User: This target surface poses a mixed problem. Greasy strand residues need covering, but acids and bases sit among them, and any charge buried without a partner is costly. How might an antibody Fv handle that? The target is an LSM domain-containing protein from a marine sediment metagenome.
Target sequence: MLLHKGEVWIITGRKGRLTVKLLHDVDTYENMFFDAELVAGTPHHMSIIHDEILIGDIMTFRVSLTTFVRRSND
Starting VH and VL: VH: QVQLVQSGGEVKKPGASVKVSCKASGYTSTIKSISWVRQAPGQGLEWMGWIDPKEGETKYAQKVQGRVSMTIDTHTSTANMELRSLRSDDTAVYYCAKFKMGKDPWYFFPGTPVWGQGTTVTVSS VL: DVVMTQSPLSLPVTLGQPASISCRSSQSLVNSDGFNALSWFQQRPGQSPRRLIYKGSNRFSGVPDRFSGSGSGTDFTLKISRVEAEDVGVYYCMQYLDSPVTFGGGTKVEIK

Here is the predicted structure of the unmutated complex.
């Protein structure tokens, strides 16, 4: 699946659900990682969270552990 | 967006103390760690110390060890750095900064610091 | 602590010409996922540091294309393809592989 720079996506992984803006094109078959900016957070009730996740944080995600649920700004 | 807003500049005499505050504003997460960096006139950046939330302890640069105290009030999201027994070579701009170094199997932070605007401290007779 | 060494200390450049700044670390900055834990900052006169590059080569949002980072492991380079008047300032590299984060000594870019 090919995703484009600037798209806003709702993603899920082991620590819950985040809304992120892609900082580059992402090919989910080719890329192992992608960079995104946190636009909104809807953290689920996870066990102990060690990191301070803030709006505007730039984060690197592992593609194989990420579910791209839907685009947020369709 | 998260912003770090620092207290205003100060002029102090040698032997006095200064307290610089740094308030995180913008979002709902409480800050648990902050770093302090200073820059003397015409000099580079000098790391002063850090509050490590994972260990619950402070770590100070050796040059200021014994003269510095760093705290965070998590209720107000305000960090404070106090430097005691001021000397003329403590004249500098003092910055608070948030460095993200946490790591998880799903994601990590690629080194995206947020800097305060700086607080000028002048130590003169 | 990881020692960061920058060169040159001062870099006078002619407007419109390229600039190249070197940064070397005392140990490899490659993390367990294969990324370089190195950032570059710009500090314009009288301003706080401004982020430029993360992971050794990635530009932050709003950073002009004339800025590029390269290198891996222990040797890193920041390039400005065509220096503009607003690029005057001091440039720092920073490692964030190990605590405490450490900085290079800075490179002062000036228009000659």

Advisor: Start with the layout. H: and L: mark the binder's chains, numbered sequentially; residues without a prefix belong to the target. H:W106 lies across a groove running from I11 to L18, plus F61 and L65. H:K98 pairs with E52, H:K100 with D57, and H:D104 with R14 and K15. The light chain covers F33, D35 and T60. All of these structures and effects come from a prediction model, and real binding may differ.

User: Take the first variant: G to Y at position H:102, F to M at position H:108 and Y to I at position L:96. H:G102 and L:Y96 have no steady target contact, while H:F108 packs on F33 and T60 and pairs with T60 through its backbone.

Advisor: The variant shows a predicted gain, so all three mutations enter the baseline. H:Y102 now hydrogen-bonds to K15 and packs on D51. H:M108 keeps T60 but gives up F33, and L:I96 still touches nothing. The new tyrosine contacts may help, though the three changes can't be separated.

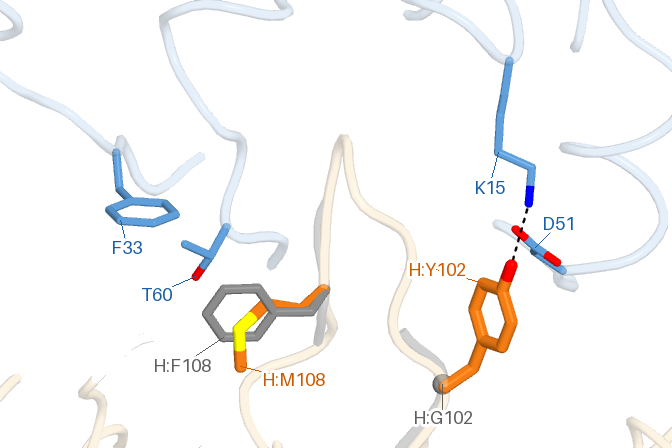
G to Y at position H:102 and F to M at position H:108, near target K15, F33, D51 and T60; old side chains are gray, new ones orange and target residues blue. Here and below, any dashes link polar atoms that lie close in one sampled model; the text counts only contacts that most of the models share.

User: What if H:102 returns from Y to G, with Y to F at position H:107 and F to P at position H:109? H:Y107 packs on K15, D51, I53, M59 and F61 and hydrogen-bonds to D51; H:F109 packs on I53, D57 and M59.

Advisor: The predicted effect is negative, and the baseline stays. H:G102 has little to offer, H:F107 keeps I53, M59 and F61 but leaves K15 and D51, and H:P109 only grazes I58 and M59. Lost aromatic surface is a reasonable inference, but no single mutation can be blamed.

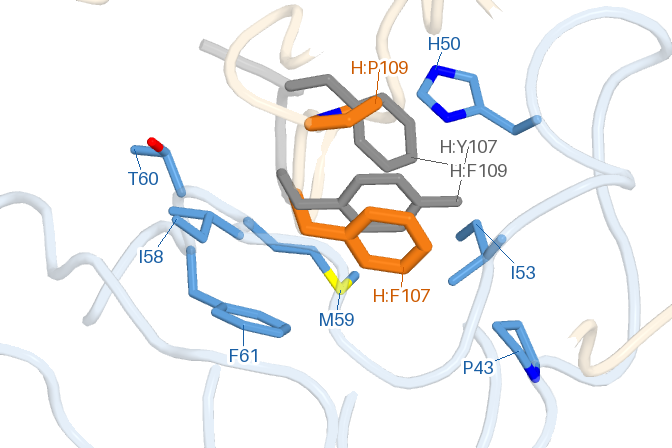
Y to F at position H:107 and F to P at position H:109, with target P43, H50, I53, I58, M59, T60 and F61.

User: Next, K to R at position H:32 and A to L at position L:37. H:K32 hydrogen-bonds to H50, packs on E52 and bonds to E52 through its backbone. L:A37 is away from the target.

Advisor: Here the model gives a predicted gain, and both mutations join the baseline. H:R32 keeps its backbone bond and its packing on E52 but drops H50; L:L37 makes no steady contact. The contact changes don't explain the improvement. At least the swap keeps a positive charge beside an acid.

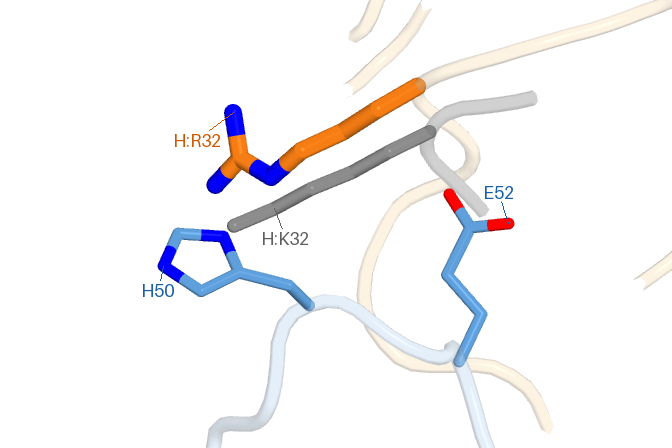
K to R at position H:32, with target H50 and E52.

User: Now R to V at position H:32, M to R at position H:108 and F to L at position L:60. The old residues sit on E52, T60 and I58 respectively.

Advisor: A large predicted loss, so none is kept. H:V32 still packs on E52 without its backbone bond, and L:L60 still covers I58. H:R108 keeps its backbone pairing with T60 but brings its charge close to R62. That repulsion probably hurts, as may the loss of positive charge at H:32. H:K98 also loses its salt bridge to E52.

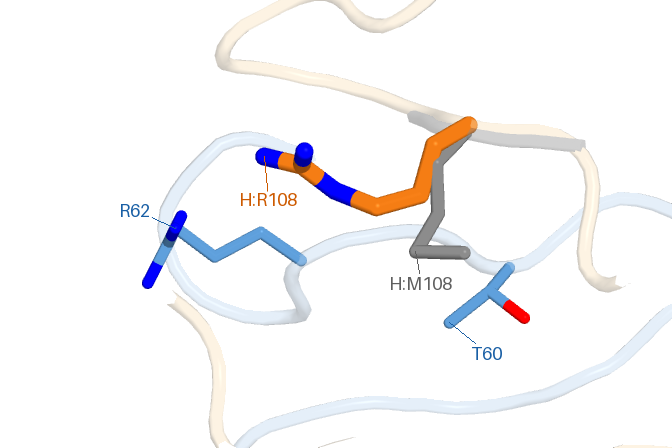
M to R at position H:108, with target T60 and R62.

User: How about Y to T at position H:107 with F to Y at position L:35? The first residue has the broad contacts around M59 and F61 described earlier, and L:F35 packs on F33 and T60.

Advisor: The predicted effect is strongly negative; the baseline is unchanged. H:T107 reaches only M59 and F61, and L:Y35 keeps F33 but not T60. Contacts to R14 from H:D104, H:P105 and H:W106 disappear too. Threonine is probably too small to fill the tyrosine's place, though L:35 changed as well.

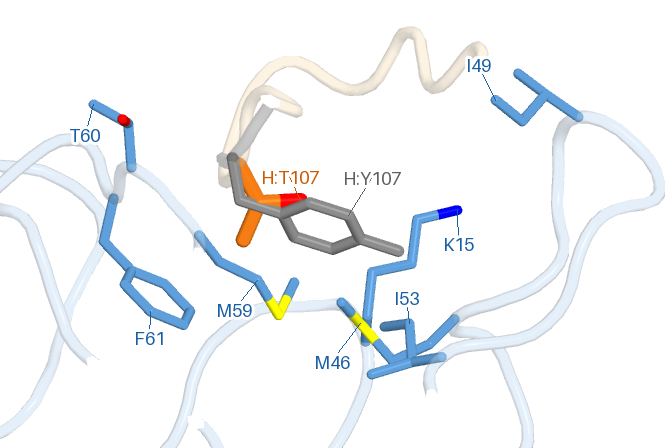
Y to T at position H:107, with target K15, M46, I49, I53, M59, T60 and F61.

User: Then K to N at position H:98 and D to I at position H:104. That touches the salt bridge to E52 and the ones to R14 and K15.

Advisor: It brings a large predicted loss, and neither mutation is carried forward. The binder settles into a shifted pose, where H:N98 comes near only L54 and H:I104 has no steady contact. Both replacements are uncharged, so the likely reason is lost charge pairing, shared between the two sites.

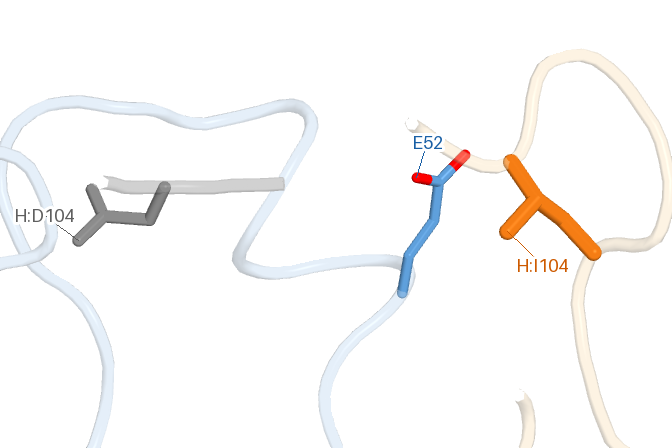
K to N at position H:98 and D to I at position H:104 belong to this variant; the close-up shows the latter, with the old binder laid onto the new pose and target E52 drawn.

User: Consider T to A at position H:30, D to N at position H:52 and F to V at position H:109. H:T30 merely brushes E52, H:D52 touches nothing, and H:F109 packs on I53, D57 and M59.

Advisor: There is a predicted loss, and the baseline holds. H:V109 keeps only D57, while H:A30 and H:N52 add nothing firm. Nearby, H:P110 and H:T112 stop packing on I58. The smaller, non-aromatic side chain at H:109 is the likeliest cause, but it isn't isolated.

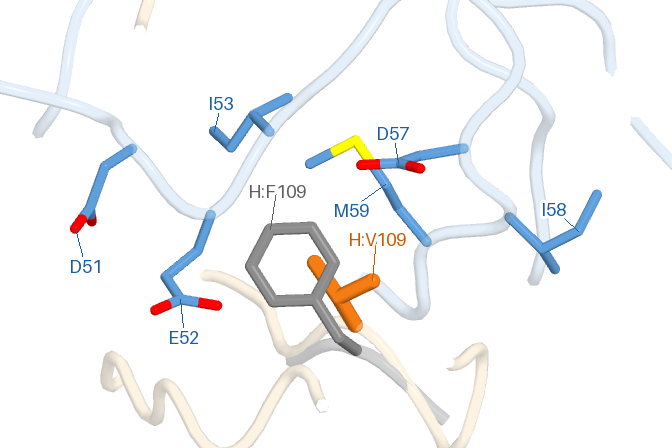
F to V at position H:109, with target D51, E52, I53, D57, I58 and M59.

User: What about I to L at position H:31 and K to L at position L:55? H:I31 only skims E52, whereas L:K55 has a salt bridge with D35 and a hydrogen bond to T60.

Advisor: The model predicts a large loss, so both are dropped. H:L31 has no steady contact, and L:L55 lies near D35 and T60 without bonding to either. Leaving D35 without its charged partner is a plausible reason.

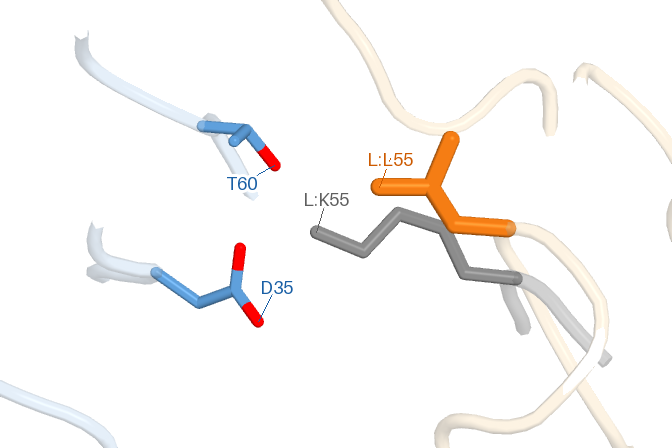
K to L at position L:55, with target D35 and T60.

User: And K to H at position H:98 with Y to T at position L:54? H:K98 packs on and pairs with E52; L:Y54 hydrogen-bonds to D35 and packs on I58.

Advisor: Again the predicted effect is heavily negative, and the baseline stays put. H:H98 only brushes E52, and L:T54 reaches nothing. Histidine is shorter and often uncharged, so it may answer E52 poorly, but the lost tyrosine could matter equally.

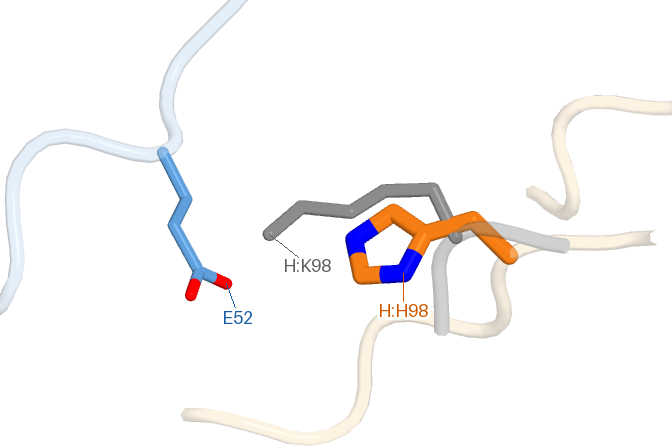
K to H at position H:98, with target E52.

User: Suppose T becomes K at position H:30 and W becomes L at position H:106. The tryptophan covers I11 through R14, K15, G16, L18, F61 and L65, bonds to T66 and pairs with R62 through its backbone.

Advisor: That variant suffers a large predicted loss and is set aside. H:L106 keeps the backbone pairing but packs only on L65. H:K30 merely nears D51, and a new salt bridge from H:R32 to D51 doesn't rescue the design. Leucine probably leaves much of the groove uncovered.

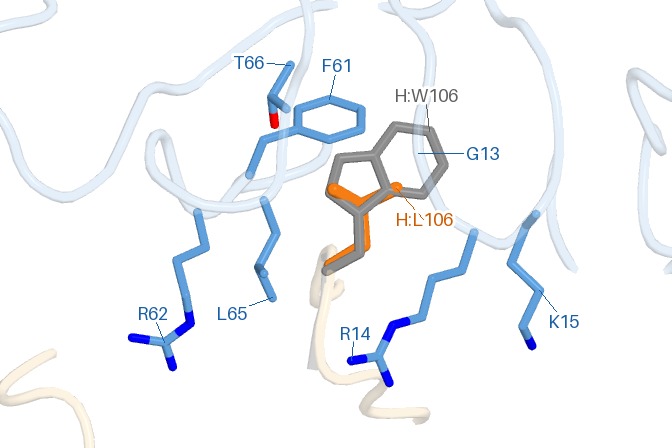
W to L at position H:106, with target G13, R14, K15, F61, R62, L65 and T66.

User: Try P to A at position H:53 and K to S at position H:100. H:P53 is free of the target; H:K100 has a salt bridge with D57 and a side-chain hydrogen bond to the backbone of E52.

Advisor: The prediction is essentially neutral, and the baseline isn't replaced. H:S100 makes no steady contact, H:A53 none either, and H:K98 even loses its salt bridge to E52. The contacts don't explain why so little changes. It suggests that the H:K100 bonds count for less than they appear to.

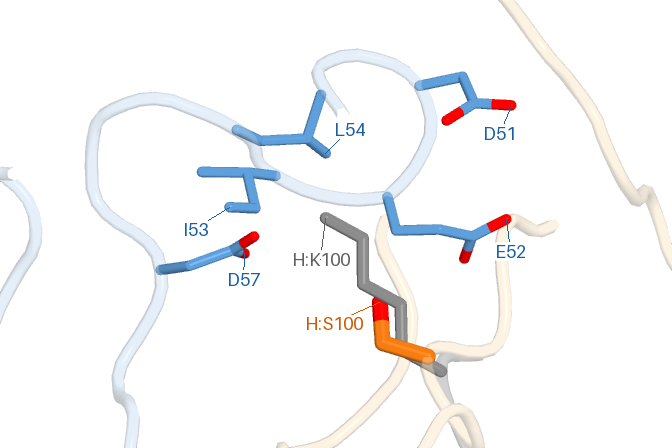
K to S at position H:100, with target D51, E52, I53, L54 and D57.

User: Next come Y to R at position H:27, W to Q at position H:106 and P to D at position H:110. H:Y27 packs on P43 and I55, H:P110 on I58 and M59, and the tryptophan fills its groove.

Advisor: A large predicted loss follows; nothing carries over. H:R27 has no steady contact. H:Q106 keeps G13, F61, L65, T66 and the R62 pairing, and gains a bond to the backbone of R14. H:D110 holds I58 but not M59. Glutamine's polar side chain probably can't replace the wide aromatic surface, though three sites changed.

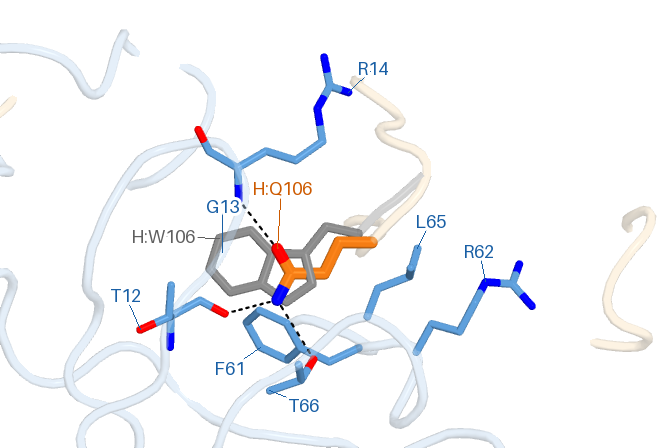
W to Q at position H:106, with target T12, G13, R14, F61, R62, L65 and T66.

User: What does D to T at position H:104 do alongside F to H at position L:35? One pairs with R14 and K15, the other packs on F33 and T60.

Advisor: The predicted loss is large, and the baseline remains. The model finds no docking it trusts, so new contacts can't be described. Losing the acid beside two bases is one likely factor; replacing a greasy ring with a more polar one is another.

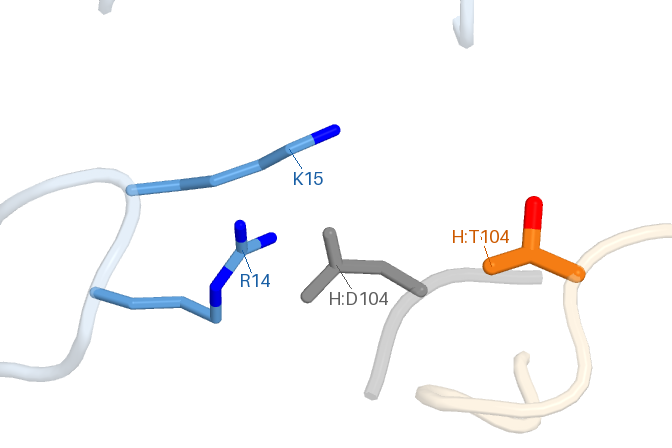
D to T at position H:104, with the variant laid onto the earlier design's pose and target R14 and K15 drawn.

User: And K to H at position H:98 with W to I at position H:106, given the E52 salt bridge and the tryptophan's groove?

Advisor: Another steep predicted loss, leaving the baseline as it was. The pose shifts: H:I106 packs on K15, M59 and F61, and H:H98 has no steady contact. Isoleucine is probably too small for the groove, with the weakened charge at H:98 a possible second cause.

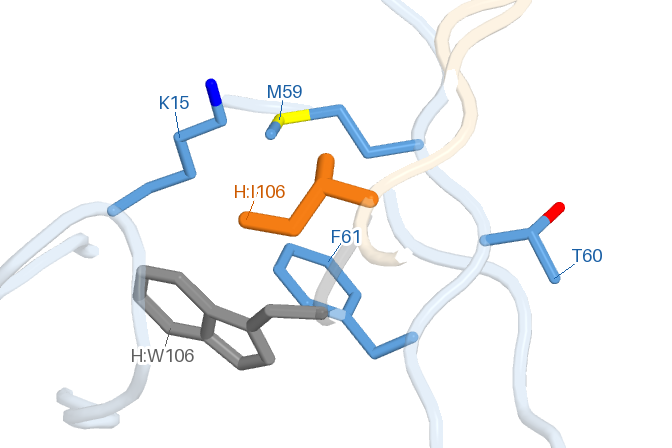
W to I at position H:106, with the old binder laid onto the new pose and target K15, M59, T60 and F61 drawn.

User: Then I to Y at position H:31, F to K at position H:109 and D to G at position L:33. H:F109 sits on I53, D57 and M59; L:D33 packs on F33 and pairs with R62; H:I31 barely reaches E52.

Advisor: The predicted effect is strongly negative, and all three are rejected. No reliable placement emerges, so the new contacts are unknown. Glycine can't pair with R62, and lysine lacks an aromatic face for M59; either could contribute.

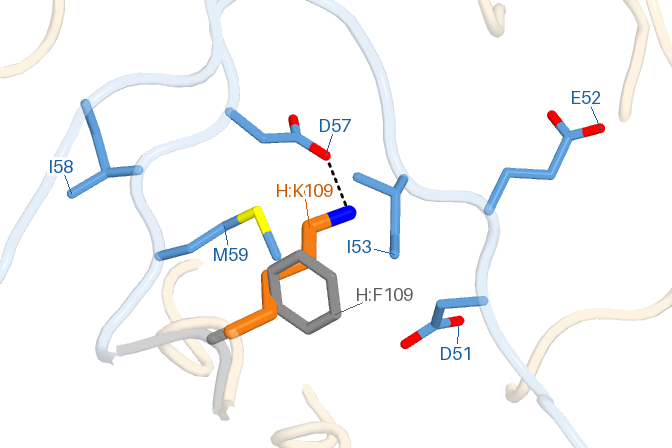
F to K at position H:109, with target D51, E52, I53, D57, I58 and M59.

User: How about D to N at position H:52 with Y to F at position H:107? H:D52 has no steady contact, and H:Y107 packs around M59 and F61 and bonds to D51.

Advisor: This one is a predicted gain, and both mutations enter the baseline. H:F107 keeps K15, M59 and F61 but gives up I53 and D51, including the hydrogen bond; H:N52 still touches nothing. The contacts don't show where the gain comes from. They do suggest that the tyrosine's hydroxyl is dispensable while its ring is kept.

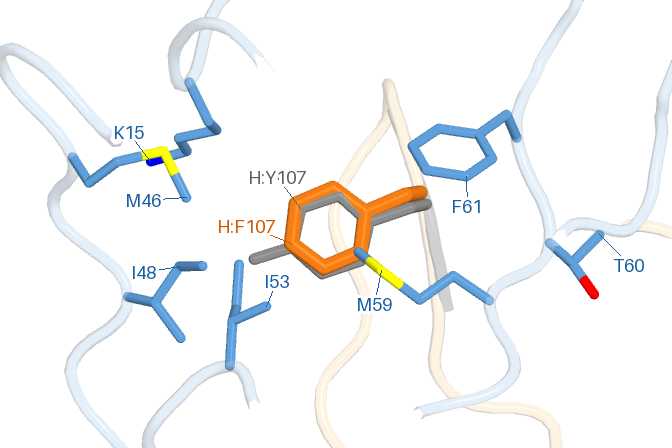
Y to F at position H:107, with target K15, M46, I48, I53, M59, T60 and F61.

User: So which design is best overall, and what does it carry?

Advisor: This latest baseline is the best, with a large predicted gain over the start. It combines R at H:32, N at H:52, Y at H:102, F at H:107, M at H:108, L at L:37 and I at L:96. H:Y102 no longer shows a steady contact in the final model, so its early bonds shouldn't be given too much credit.
Final VH and VL: VH: QVQLVQSGGEVKKPGASVKVSCKASGYTSTIRSISWVRQAPGQGLEWMGWINPKEGETKYAQKVQGRVSMTIDTHTSTANMELRSLRSDDTAVYYCAKFKMYKDPWFMFPGTPVWGQGTTVTVSS VL: DVVMTQSPLSLPVTLGQPASISCRSSQSLVNSDGFNLLSWFQQRPGQSPRRLIYKGSNRFSGVPDRFSGSGSGTDFTLKISRVEAEDVGVYYCMQILDSPVTFGGGTKVEIK

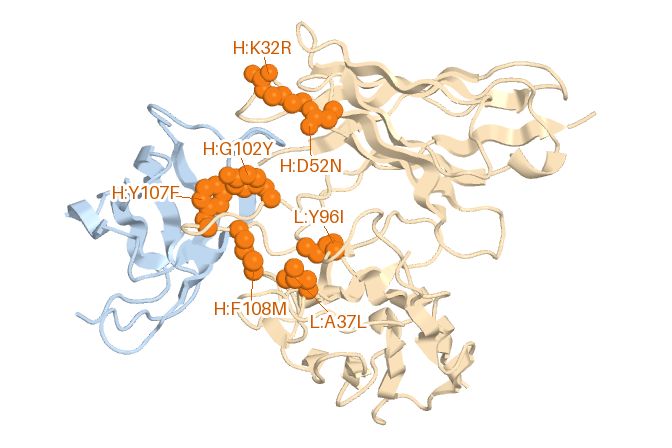
The whole final complex, with the target pale blue, the binder pale orange and the side chains that differ from the start shown as orange spheres.

User: What does this target want from a binder?

Advisor: The predictions favor a broad aromatic anchor at H:106: L, Q and I all accompany large losses there. They favor an aromatic ring at H:107 over M59 and F61, where F serves but T probably doesn't, and F at H:109, where P, V and K all appear in losing variants. At H:108, M is accepted, while R risks repulsion from R62.

Around that core, charges should match. Keep K at H:98 facing E52, an acid at H:104 near R14 and K15, K at L:55 for D35, and D at L:33 for R62. A basic residue at H:32 also seems to suit E52. On the light chain, F at L:35 and Y at L:54 look worth keeping. H:K100 appears more negotiable, since S there changes little.

Avoid shrinking the central aromatics, removing paired charges or placing a base beside R62. Most of these mutations are tested in combination, so treat each position as a strong hint, not an isolated proof.